A lone tryptophan, with two lysines before it and two isoleucines after, sits near the end of a helix in our target, a Cro/C1-type helix-turn-helix DNA-binding protein from Flavobacterium. The binder is an antibody Fv. All structures and binding effects here are computed and would need confirming by experiment.

Target sequence: MLVNKYVCNFIAKKWIINRLDSNGKVVTMRQYAKDCNLATSTITKILTPDGYNIPLTTINNICQKEKTPLSQFFTAFEKEYGISIIDEFLKKKK

Starting binder: VH: EVQLVQSGAEVKKPGESLRISCKGSGYPFTYYYISWVRQMPGKGLEWMGRIDPYFGIINYSPSFQGHVTLSADKSISTAYLQWSSLKASDTAIYYCARGLLREGSALDSWGQGTLVTVSS VL: DIQMTQSPSSLSASVGDRVTITCRASQSDDLSPNWYQQKPGKAPKLLIYASNNLQSGVPSRFSGRLSGTDFTLTISSLQPEDFATYYCQQLYYGLSTFGQGTKVEIK

Structure prediction before any mutation:
């Protein structure tokens, strides 16, 4: 079970996929990476189905762009996925 | 054009199994949840659960846990709602709907609905 | 579990009237309600997402507001095509709940 995979998926679904700018146009991966002070390849890795071992500093850069404290980000993440992750863990223990 | 196309109406007897489908097109299927919503005759909307077709993560409403199974085949952009043993009280219209994490998981595109009639 | 209480269950109104529909959540934590319109024989349609954001293609006479645990949908000047049933919805810890619905009928 890879929490990094779920974190990458949450970031992608919450902030990147079909992101629109103020003019209603789709924000490209390159533009989003630039806005977050990240390489475009980092955004590509986040969008990969398996995700990657995303560094906390990368999460922080994205959260700063999105004006979201890290504590709020992880609270929202747990609200979205926490029950499902816990259920899978308990099933494996049996 | 975002579209969700559901399988056709079903007439079944209590105790029979059934799987209905919801095929998505015009968007990246694995980047959105598919939710299922029941509407009994003359009644309101009831959220049954959702599936993330990318991860296969499923959240069931407590009222439907153990009674239905959600699944998806991402290779054909299709989600499924399945009963192993139908009850007469399962007579309803069943909608699939697409939801994105952004904006409170709003259901921004809906299928046309599948009428399921369960009677002896 | 979060419970959603929607009121009124029905109302009668005339074209041009201002209509307000309310949902109340049993908990105030992290609310971001959505609103849907459903006409007979049709699938529901998203109107308002995340409390107050108007879905593309929805007329500006529709608006939403969140205050504490109260969500309101307002139609500023009711039109003939607005006679329908309206539902609120809230996501909480991976689970979603709809309100019971409000039927808006012609007077």
């Amino acid at each position: 079970m890879l929490v990094n995979k779920y974190v990458c998926n949450f970031i992608a679904k919450k902030w990147i996929i079909n992101r629109l700018d103020s003019n209603g146009k789709v924000v490209t991966m390159r533009q989003y990476a630039k806005d977050c002070n990240l390489a475009t390849s980092t955004i590509t890795k986040i969008l990969t189905p398996d995700g990657y071992n995303i560094p906390l500093t990368t999460i922080n850069n994205i959260c700063q762009k999105e004006k979201t404290p890290l504590s709020q980000f992880f609270t929202a993440f747990e609200k979205e996925y926490g029950i499902s992750i816990i259920d899978e863990f308990l099933k494996k223990k049996k | 054009e975002v579209q969700l196309v559901q399988s056709g109406a079903e007439v079944k007897k209590p105790g029979e199994s059934l799987r209905i489908s919801c095929k998505g097109s015009g968007y990246p299927f694995t980047y959105y949840y598919i939710s299922w919503v029941r509407q009994m005759p003359g009644k309101g909307l009831e959220w049954m659960g959702r599936i993330d077709p990318y991860f296969g993560i499923i959240n069931y409403s407590p009222s439907f846990q153990g009674h239905v199974t959600l699944s998806a085949d991402k290779s054909i952009s299709t989600a499924y709602l399945q009963w192993s043993s139908l009850k007469a009280s399962d007579t309803a219209i069943y909608y699939c709907a697409r939801g994105l994490l952004r904006e409170g998981s709003a259901l921004d595109s809906w299928g046309q609905g599948t009428l399921v009639t369960v009677s002896s | 579990d979060i419970q959603m209480t929607q009121s009124p269950s029905s109302l009668s109104a005339s074209v041009g009237d201002r209509v307000t529909i309310t949902c109340r959540a049993s908990q105030s934590d992290d609310l971001s309600p959505n609103w849907y319109q459903q006409k007979p024989g049709k699938a529901p349609k998203l109107l308002i997402y995340a409390s107050n954001n108007l879905q593309s293609g929805v007329p500006s006479r529709f608006s939403g507001r969140l205050s504490g645990t109260d969500f309101t949908l307002t139609i500023s000047s009711l039109q003939p095509e607005d006679f329908a049933t309206y539902y609120c919805q809230q996501l909480y810890y991976g689970l979603s709940t709809f309100g019971q619905g409000t039927k808006v009928e012609i007077k």

The prefixes H: and L: mark the binder's heavy and light chains, each numbered sequentially, and residues without a prefix belong to the target. Each round modifies the template, the best design so far. At first this is the starting binder, which has no reliable modelled position on the target.

Round 1 introduces H:Ile57Leu in CDR-H2 and H:Leu101Glu in CDR-H3, and binding is expected to decrease relative to the template. One substitution reshapes a hydrophobic side chain and the other replaces one with an acid. Neither design docks convincingly, so contacts cannot explain the drop, and the template stays.

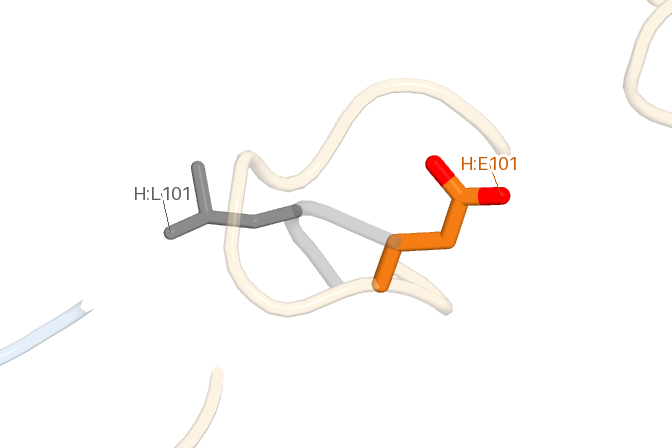
H:Leu101Glu, with the old binder laid onto the new pose, shows the old side chain in gray and the new in orange; target residues are blue in close-ups, but none is near enough here. These views use one predicted model apiece and draw its polar contacts as dashes; a bond that most other predictions lack is treated as absent in the text.

Once round 2 introduces H:Tyr32Asp in CDR-H1 and H:Arg102Leu in CDR-H3, the predicted interaction weakens. Both push the loops toward negative charge, but with no dependable pose we cannot tell whether that matters. Neither is kept.

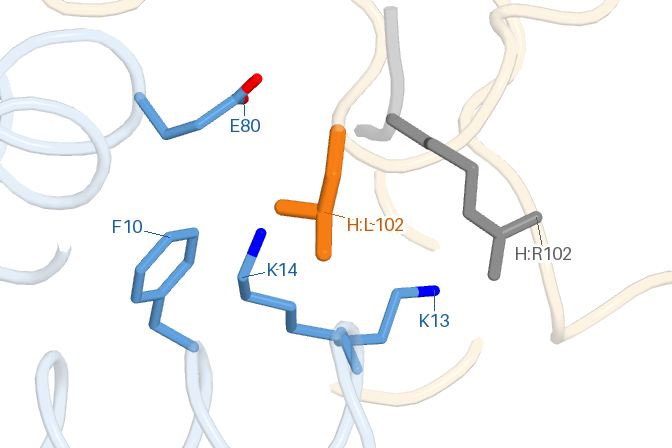
H:Arg102Leu is shown with Phe10, Lys13, Lys14 and Glu80, the old binder laid onto the new pose.

Carrying H:Tyr33Gly in CDR-H1 and H:Phe55Leu in CDR-H2, the round 3 binder forms a weaker modelled interaction than the template. Two aromatic rings are gone, and glycine may loosen its loop. The placement remains uncertain, and the pair is dropped.

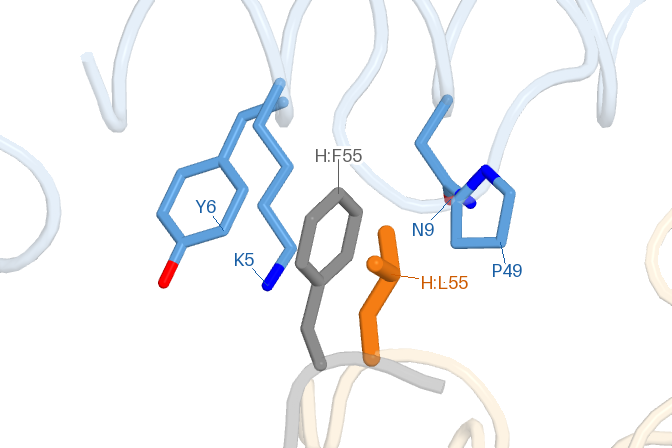
H:Phe55Leu is shown with Lys5, Tyr6, Asn9 and Pro49.

With round 4's H:Arg50Asn in CDR-H2 and L:Asp30Trp in CDR-L1, binding is expected to fall. Each removes a charge, and tryptophan adds a broad ring, yet no credible interface emerges to interpret. The template is unchanged.

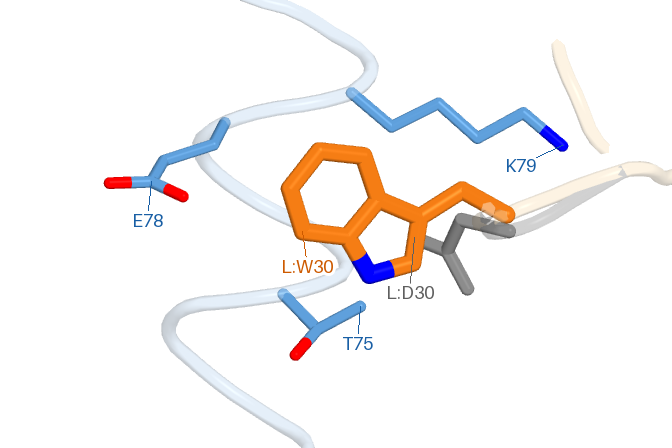
L:Asp30Trp is shown with Thr75, Glu78 and Lys79, the old binder laid onto the new pose.

When round 5 brings in H:Asp52Ser in CDR-H2 and L:Asp29Gln in CDR-L1, the computed interaction weakens. Exchanging these acids for neutral polar groups leaves the pose unresolved, and both are discarded.

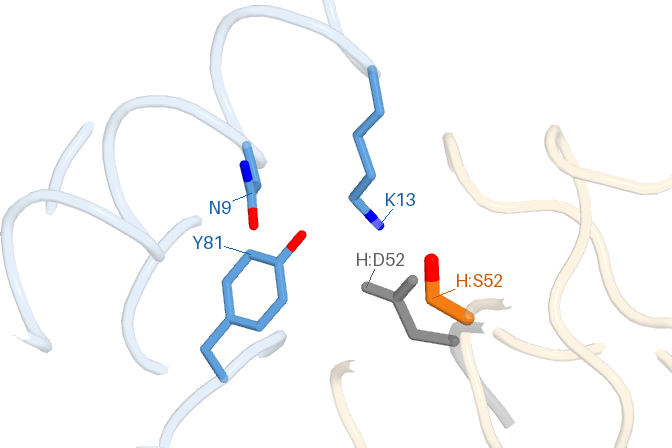
H:Asp52Ser is shown with Asn9, Lys13 and Tyr81.

Carrying H:Asp52Trp and, in CDR-L3, L:Tyr93Asn, the round 6 binder is predicted to bind more strongly than the template. A credible pose now appears. H:Trp52 lies against Asn9, Ala12 and Lys13 on the helix and Ile17 just beyond it, while L:Asn93 rests on Lys79. An indole can cover both hydrophobic residues and the carbon stem of a lysine, which serine cannot. That is a plausible reason for the gain, though the two substitutions are not separated. Both enter the template.

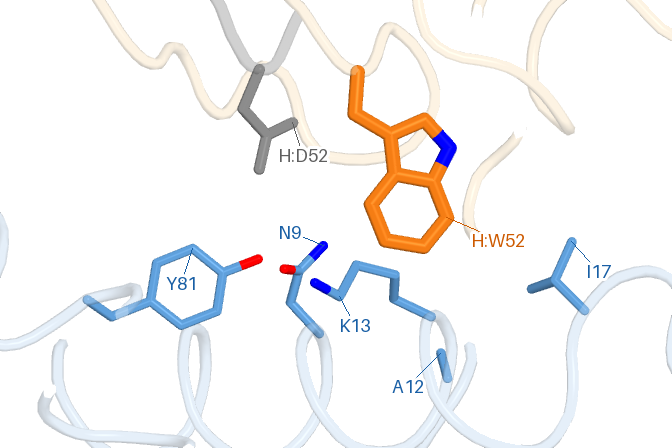
H:Asp52Trp is shown with Asn9, Ala12, Lys13, Ile17 and Tyr81.

With H:Tyr54Thr and H:Phe55Gly in round 7, binding is expected to decrease sharply. In the template, H:Tyr54 contacts Ile17 and Leu47 and hydrogen-bonds to the Leu47 backbone. H:Phe55 covers Asn9, Ala12 and Pro49, and its own backbone bonds to Lys5. Without these neighbouring CDR-H2 rings the pose becomes unreliable, though either loss could be responsible. The template stays.

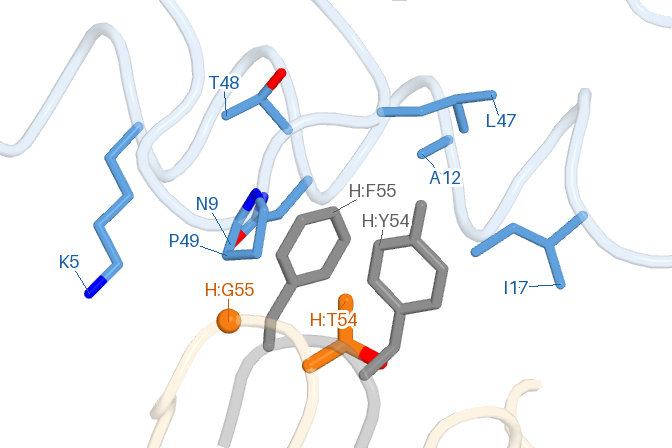
H:Phe55Gly and H:Tyr54Thr are shown with Lys5, Asn9, Ala12, Ile17, Leu47 and Pro49.

Once round 8 introduces H:Arg102Tyr and the reversion L:Asn93Tyr, the predicted interaction weakens greatly. H:Arg102 hydrogen-bonds to the backbone of Lys13, Ile17 and Asn18, around the end of the helix. Such places expose carbonyl oxygens that suit arginine's hydrogen-bond donors, and tyrosine is a poor stand-in. The Lys79 contact at L:93 also changes, so the cause is uncertain. The variant has no settled pose and is set aside.

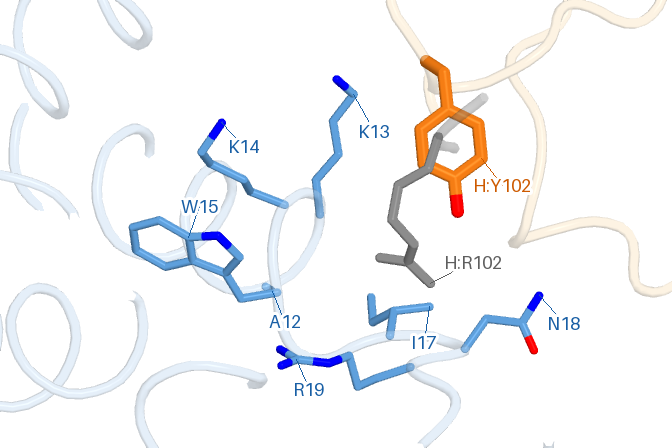
H:Arg102Tyr is shown with Lys13, Lys14, Trp15, Ile17, Asn18 and Arg19.

Carrying H:Tyr31Ser in CDR-H1 and H:Arg102Met, the round 9 binder has a far weaker modelled interaction than the template. Serine gives up the ring that lay against Ile17 and Asn18. Methionine approaches arginine's length but cannot donate side-chain hydrogen bonds. Either could explain why docking becomes uncertain, and neither is retained.

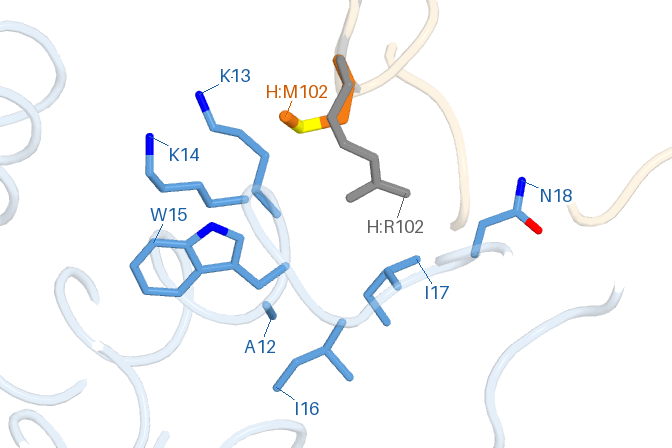
H:Arg102Met is shown with Lys13, Lys14, Ile17 and Asn18, the variant laid onto the earlier pose.

With H:Tyr31Asn and H:Tyr54Phe in round 10, binding is expected to stay about level. H:Asn31 still touches Ile17 and now hydrogen-bonds to Asn18 through both backbone and side chain. H:Phe54 loses the bond to Leu47 and the contact with Ile17, but settles against Leu47, Thr48 and Pro49. The hydroxyl therefore seems dispensable, unless the new bonds at H:31 mask its loss. The template is kept.

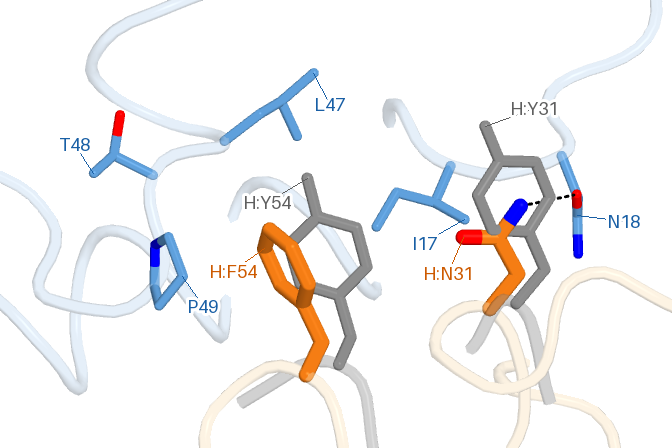
H:Tyr54Phe and H:Tyr31Asn are shown with Ile17, Asn18, Leu47, Thr48 and Pro49.

Once round 11 introduces H:Phe55Gly and H:Arg102Gln, the predicted interaction persists nearly unaltered. H:Gly55 keeps the backbone bond to Lys5, and H:Tyr54 takes over contact with Asn9 and Pro49. H:Gln102 still bonds to the backbone of Lys13 and Ile17, though not Asn18. Elsewhere, H:Tyr33 gains a bond to Lys13 and H:Trp52 loses touch with Ala12. Hydrogen-bond donation may thus matter more than charge at H:102. Since glycine is tolerated here, round 7's loss probably involves H:Tyr54. The template stays.

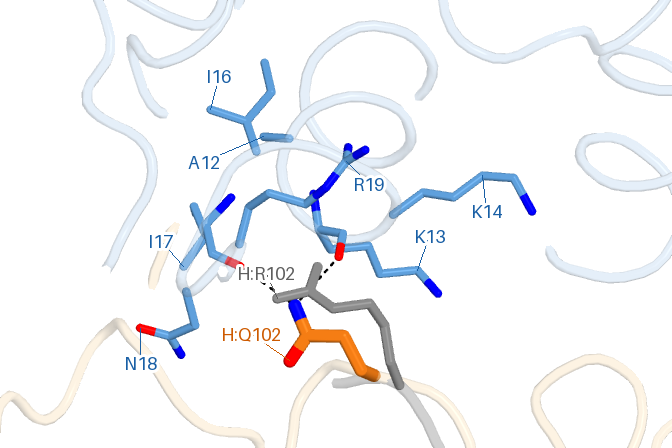
H:Arg102Gln is shown with Lys13, Lys14, Ile17, Asn18 and Arg19.

Carrying H:Phe55Tyr and H:Leu101Pro, the round 12 binder is predicted to bind far more weakly than the template. The added hydroxyl may crowd the space by Asn9, Ala12 and Pro49. Proline replaces a leucine that lies against Lys13 and Ile17, and could distort CDR-H3 right beside H:Arg102. No trustworthy pose remains to distinguish these ideas, and both substitutions are dropped.

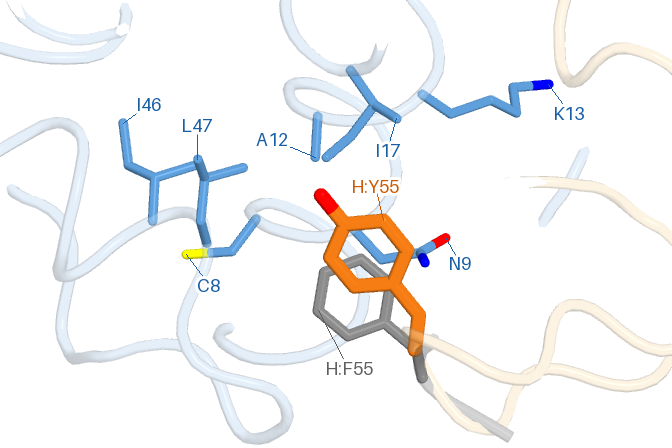
H:Phe55Tyr is shown with Asn9, Ala12, Ile17 and Leu47, the variant laid onto the earlier pose.

With H:Arg50Glu and H:Phe55His in round 13, binding is expected to fall steeply. H:Arg50 sits near the like-charged Lys13 but forms a salt bridge with Glu80. Reversing its charge might suit the lysine, yet would set acid against acid. Histidine also puts a more polar ring by Ala12 and Pro49. The pose is no longer dependable, the causes cannot be separated, and the template stands.

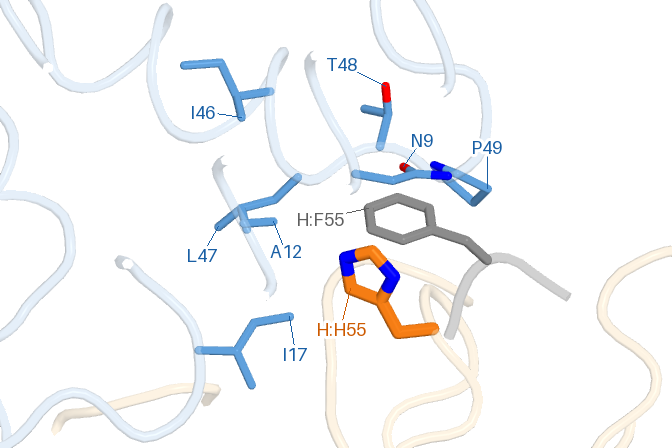
H:Phe55His is shown with Asn9, Ala12, Ile17, Leu47 and Pro49.

Once round 14 introduces H:Phe55Ser and L:Asn93Trp, the predicted interaction strengthens greatly. H:Ser55 gives up Ala12 but keeps the backbone bond to Lys5 and the Pro49 contact, and now hydrogen-bonds to Asn9. As with glycine, H:Tyr54 gains contact with Asn9 and Pro49, suggesting that a small neighbour gives it room. L:Trp93 extends the light chain's reach from Lys79 to Ala76, a helical surface suited to a broad ring. The credit cannot be divided, and both join the template.

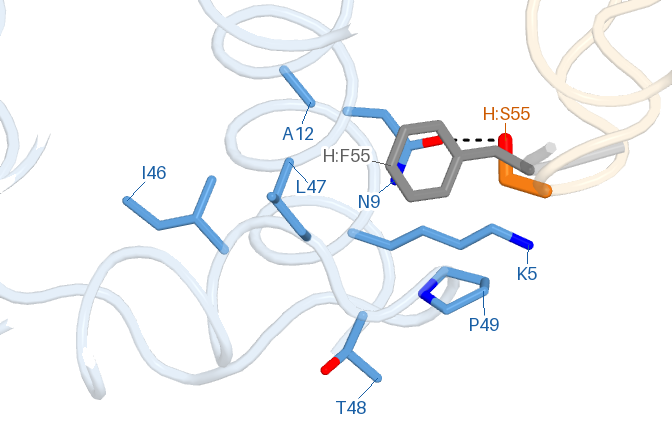
H:Phe55Ser is shown with Lys5, Asn9, Ala12, Leu47 and Pro49.

Carrying H:Tyr54Asn and, in CDR-L3, L:Tyr92Met, the round 15 binder has a much weaker computed interaction than the template. H:Asn54 only grazes Asn9, Leu47 and Pro49, losing Ile17 and the bond to the Leu47 backbone. L:Tyr92 merely brushed Lys79, and methionine makes no lasting contact. The missing ring at H:54 is the likelier cause, consistent with the threonine and phenylalanine variants. Neither substitution is kept.

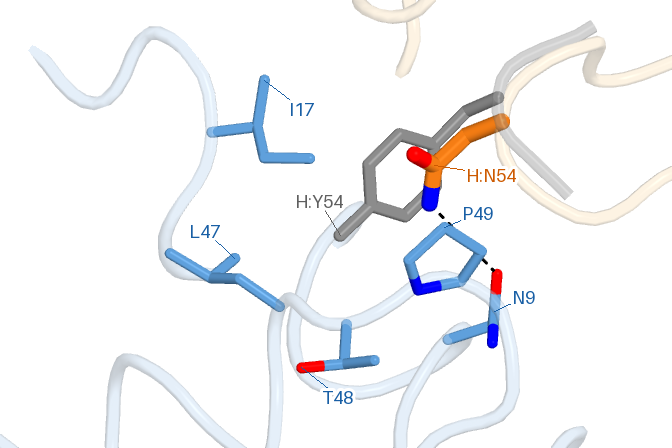
H:Tyr54Asn is shown with Asn9, Ile17, Leu47, Thr48 and Pro49.

With H:Tyr31Trp and, in CDR-L3, L:Leu95Arg in round 16, binding is expected to increase. H:Trp31 covers Ile17 and Asn18 as tyrosine did, but with a larger ring. L:Arg95 just reaches Lys79 and Glu80, where leucine had no stable contact. H:Tyr32 also gains a hydrogen bond to Asn18, and H:Arg102 now lies against Arg19. The gain may come from these small adjustments together, and both substitutions are carried forward.

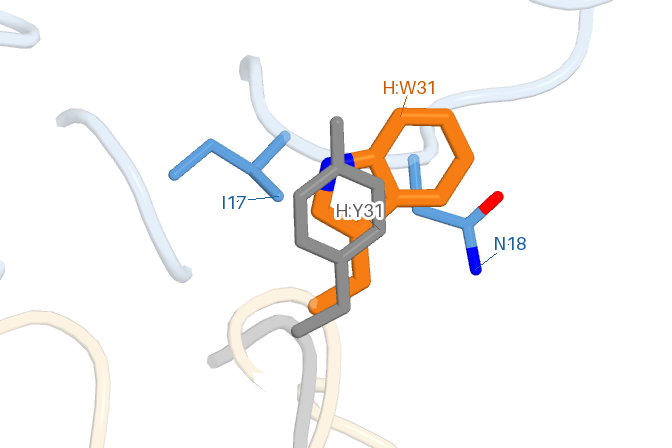
H:Tyr31Trp is shown with Ile17 and Asn18.

Once round 17 introduces H:Tyr32Lys and H:Arg102Leu, the predicted interaction weakens markedly. H:Lys32 loses the bond to Asn18. H:Leu102 only skims Lys13, giving up arginine's backbone bonds and its packing against Lys14 and Arg19. H:Tyr54 and H:Leu101 come away from Ile17, and H:Trp52 from Ala12. New contacts, from H:Tyr33 to Glu80, L:Asp30 to Lys79 and L:Trp93 to Glu78, evidently do not compensate. The binder seems to lose its hold on the helix end, and the template stays.

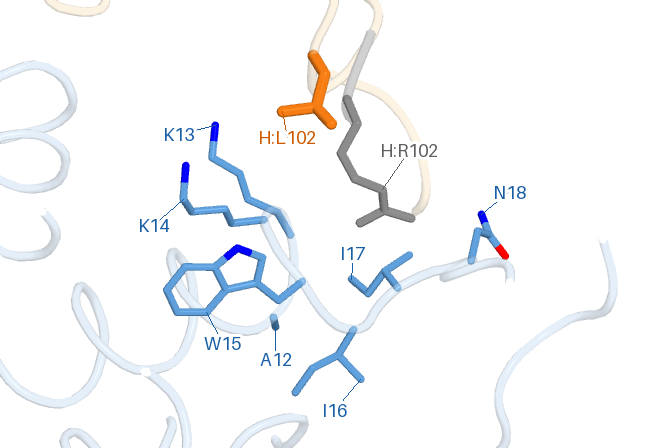
H:Arg102Leu is shown with Lys13, Lys14, Trp15, Ile17 and Asn18.

The best design overall is that of round 16, which differs from the start by H:Tyr31Trp, H:Asp52Trp, H:Phe55Ser, L:Tyr93Trp and L:Leu95Arg. It is predicted to bind far better than the starting binder, although its modelled interface is only moderately certain.

Final binder: VH: EVQLVQSGAEVKKPGESLRISCKGSGYPFTWYYISWVRQMPGKGLEWMGRIWPYSGIINYSPSFQGHVTLSADKSISTAYLQWSSLKASDTAIYYCARGLLREGSALDSWGQGTLVTVSS VL: DIQMTQSPSSLSASVGDRVTITCRASQSDDLSPNWYQQKPGKAPKLLIYASNNLQSGVPSRFSGRLSGTDFTLTISSLQPEDFATYYCQQLYWGRSTFGQGTKVEIK

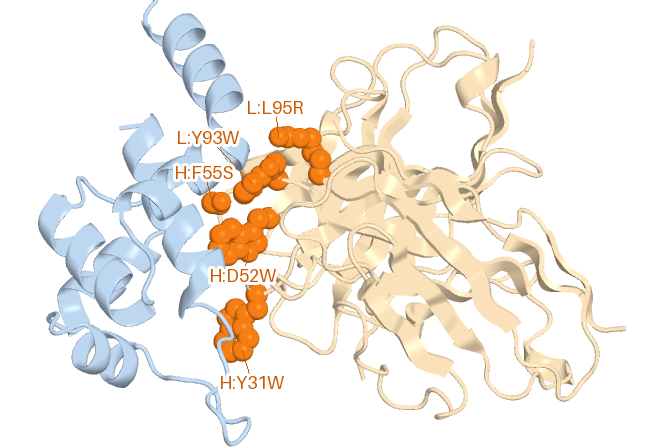
The whole complex shows the target in pale blue and the binder in pale orange, with side chains that differ from the start as orange spheres.

For this target, the predictions favor aromatic and hydrophobic cover around Ile17, supplied by H:Trp31, H:Trp52, H:Tyr54 and H:Leu101. H:Trp52 also spans Asn9, Ala12 and Lys13, while H:54 appears to need a ring to reach Leu47 and Pro49. Beside it, they favor a small residue at H:55, with serine bonding to Asn9, and the hydrophobic H:Ile57 lies against Lys5, Tyr6, Asn9 and Tyr81. At the helix end they favor a flexible hydrogen-bond donor at H:102, arginine or perhaps glutamine, with H:Tyr32 bonding to Asn18. On the other helix, the favored arrangement pairs H:Arg50 with Glu80 and lays L:Trp93 over Ala76 and Lys79.

Because every substitution comes with a partner, these preferences remain inferences. With that caution, the predictions argue against small polar residues at H:54, hydrophobic or aromatic ones at H:102, tyrosine or histidine at H:55, proline at H:101, and an acid at H:50 facing Glu80.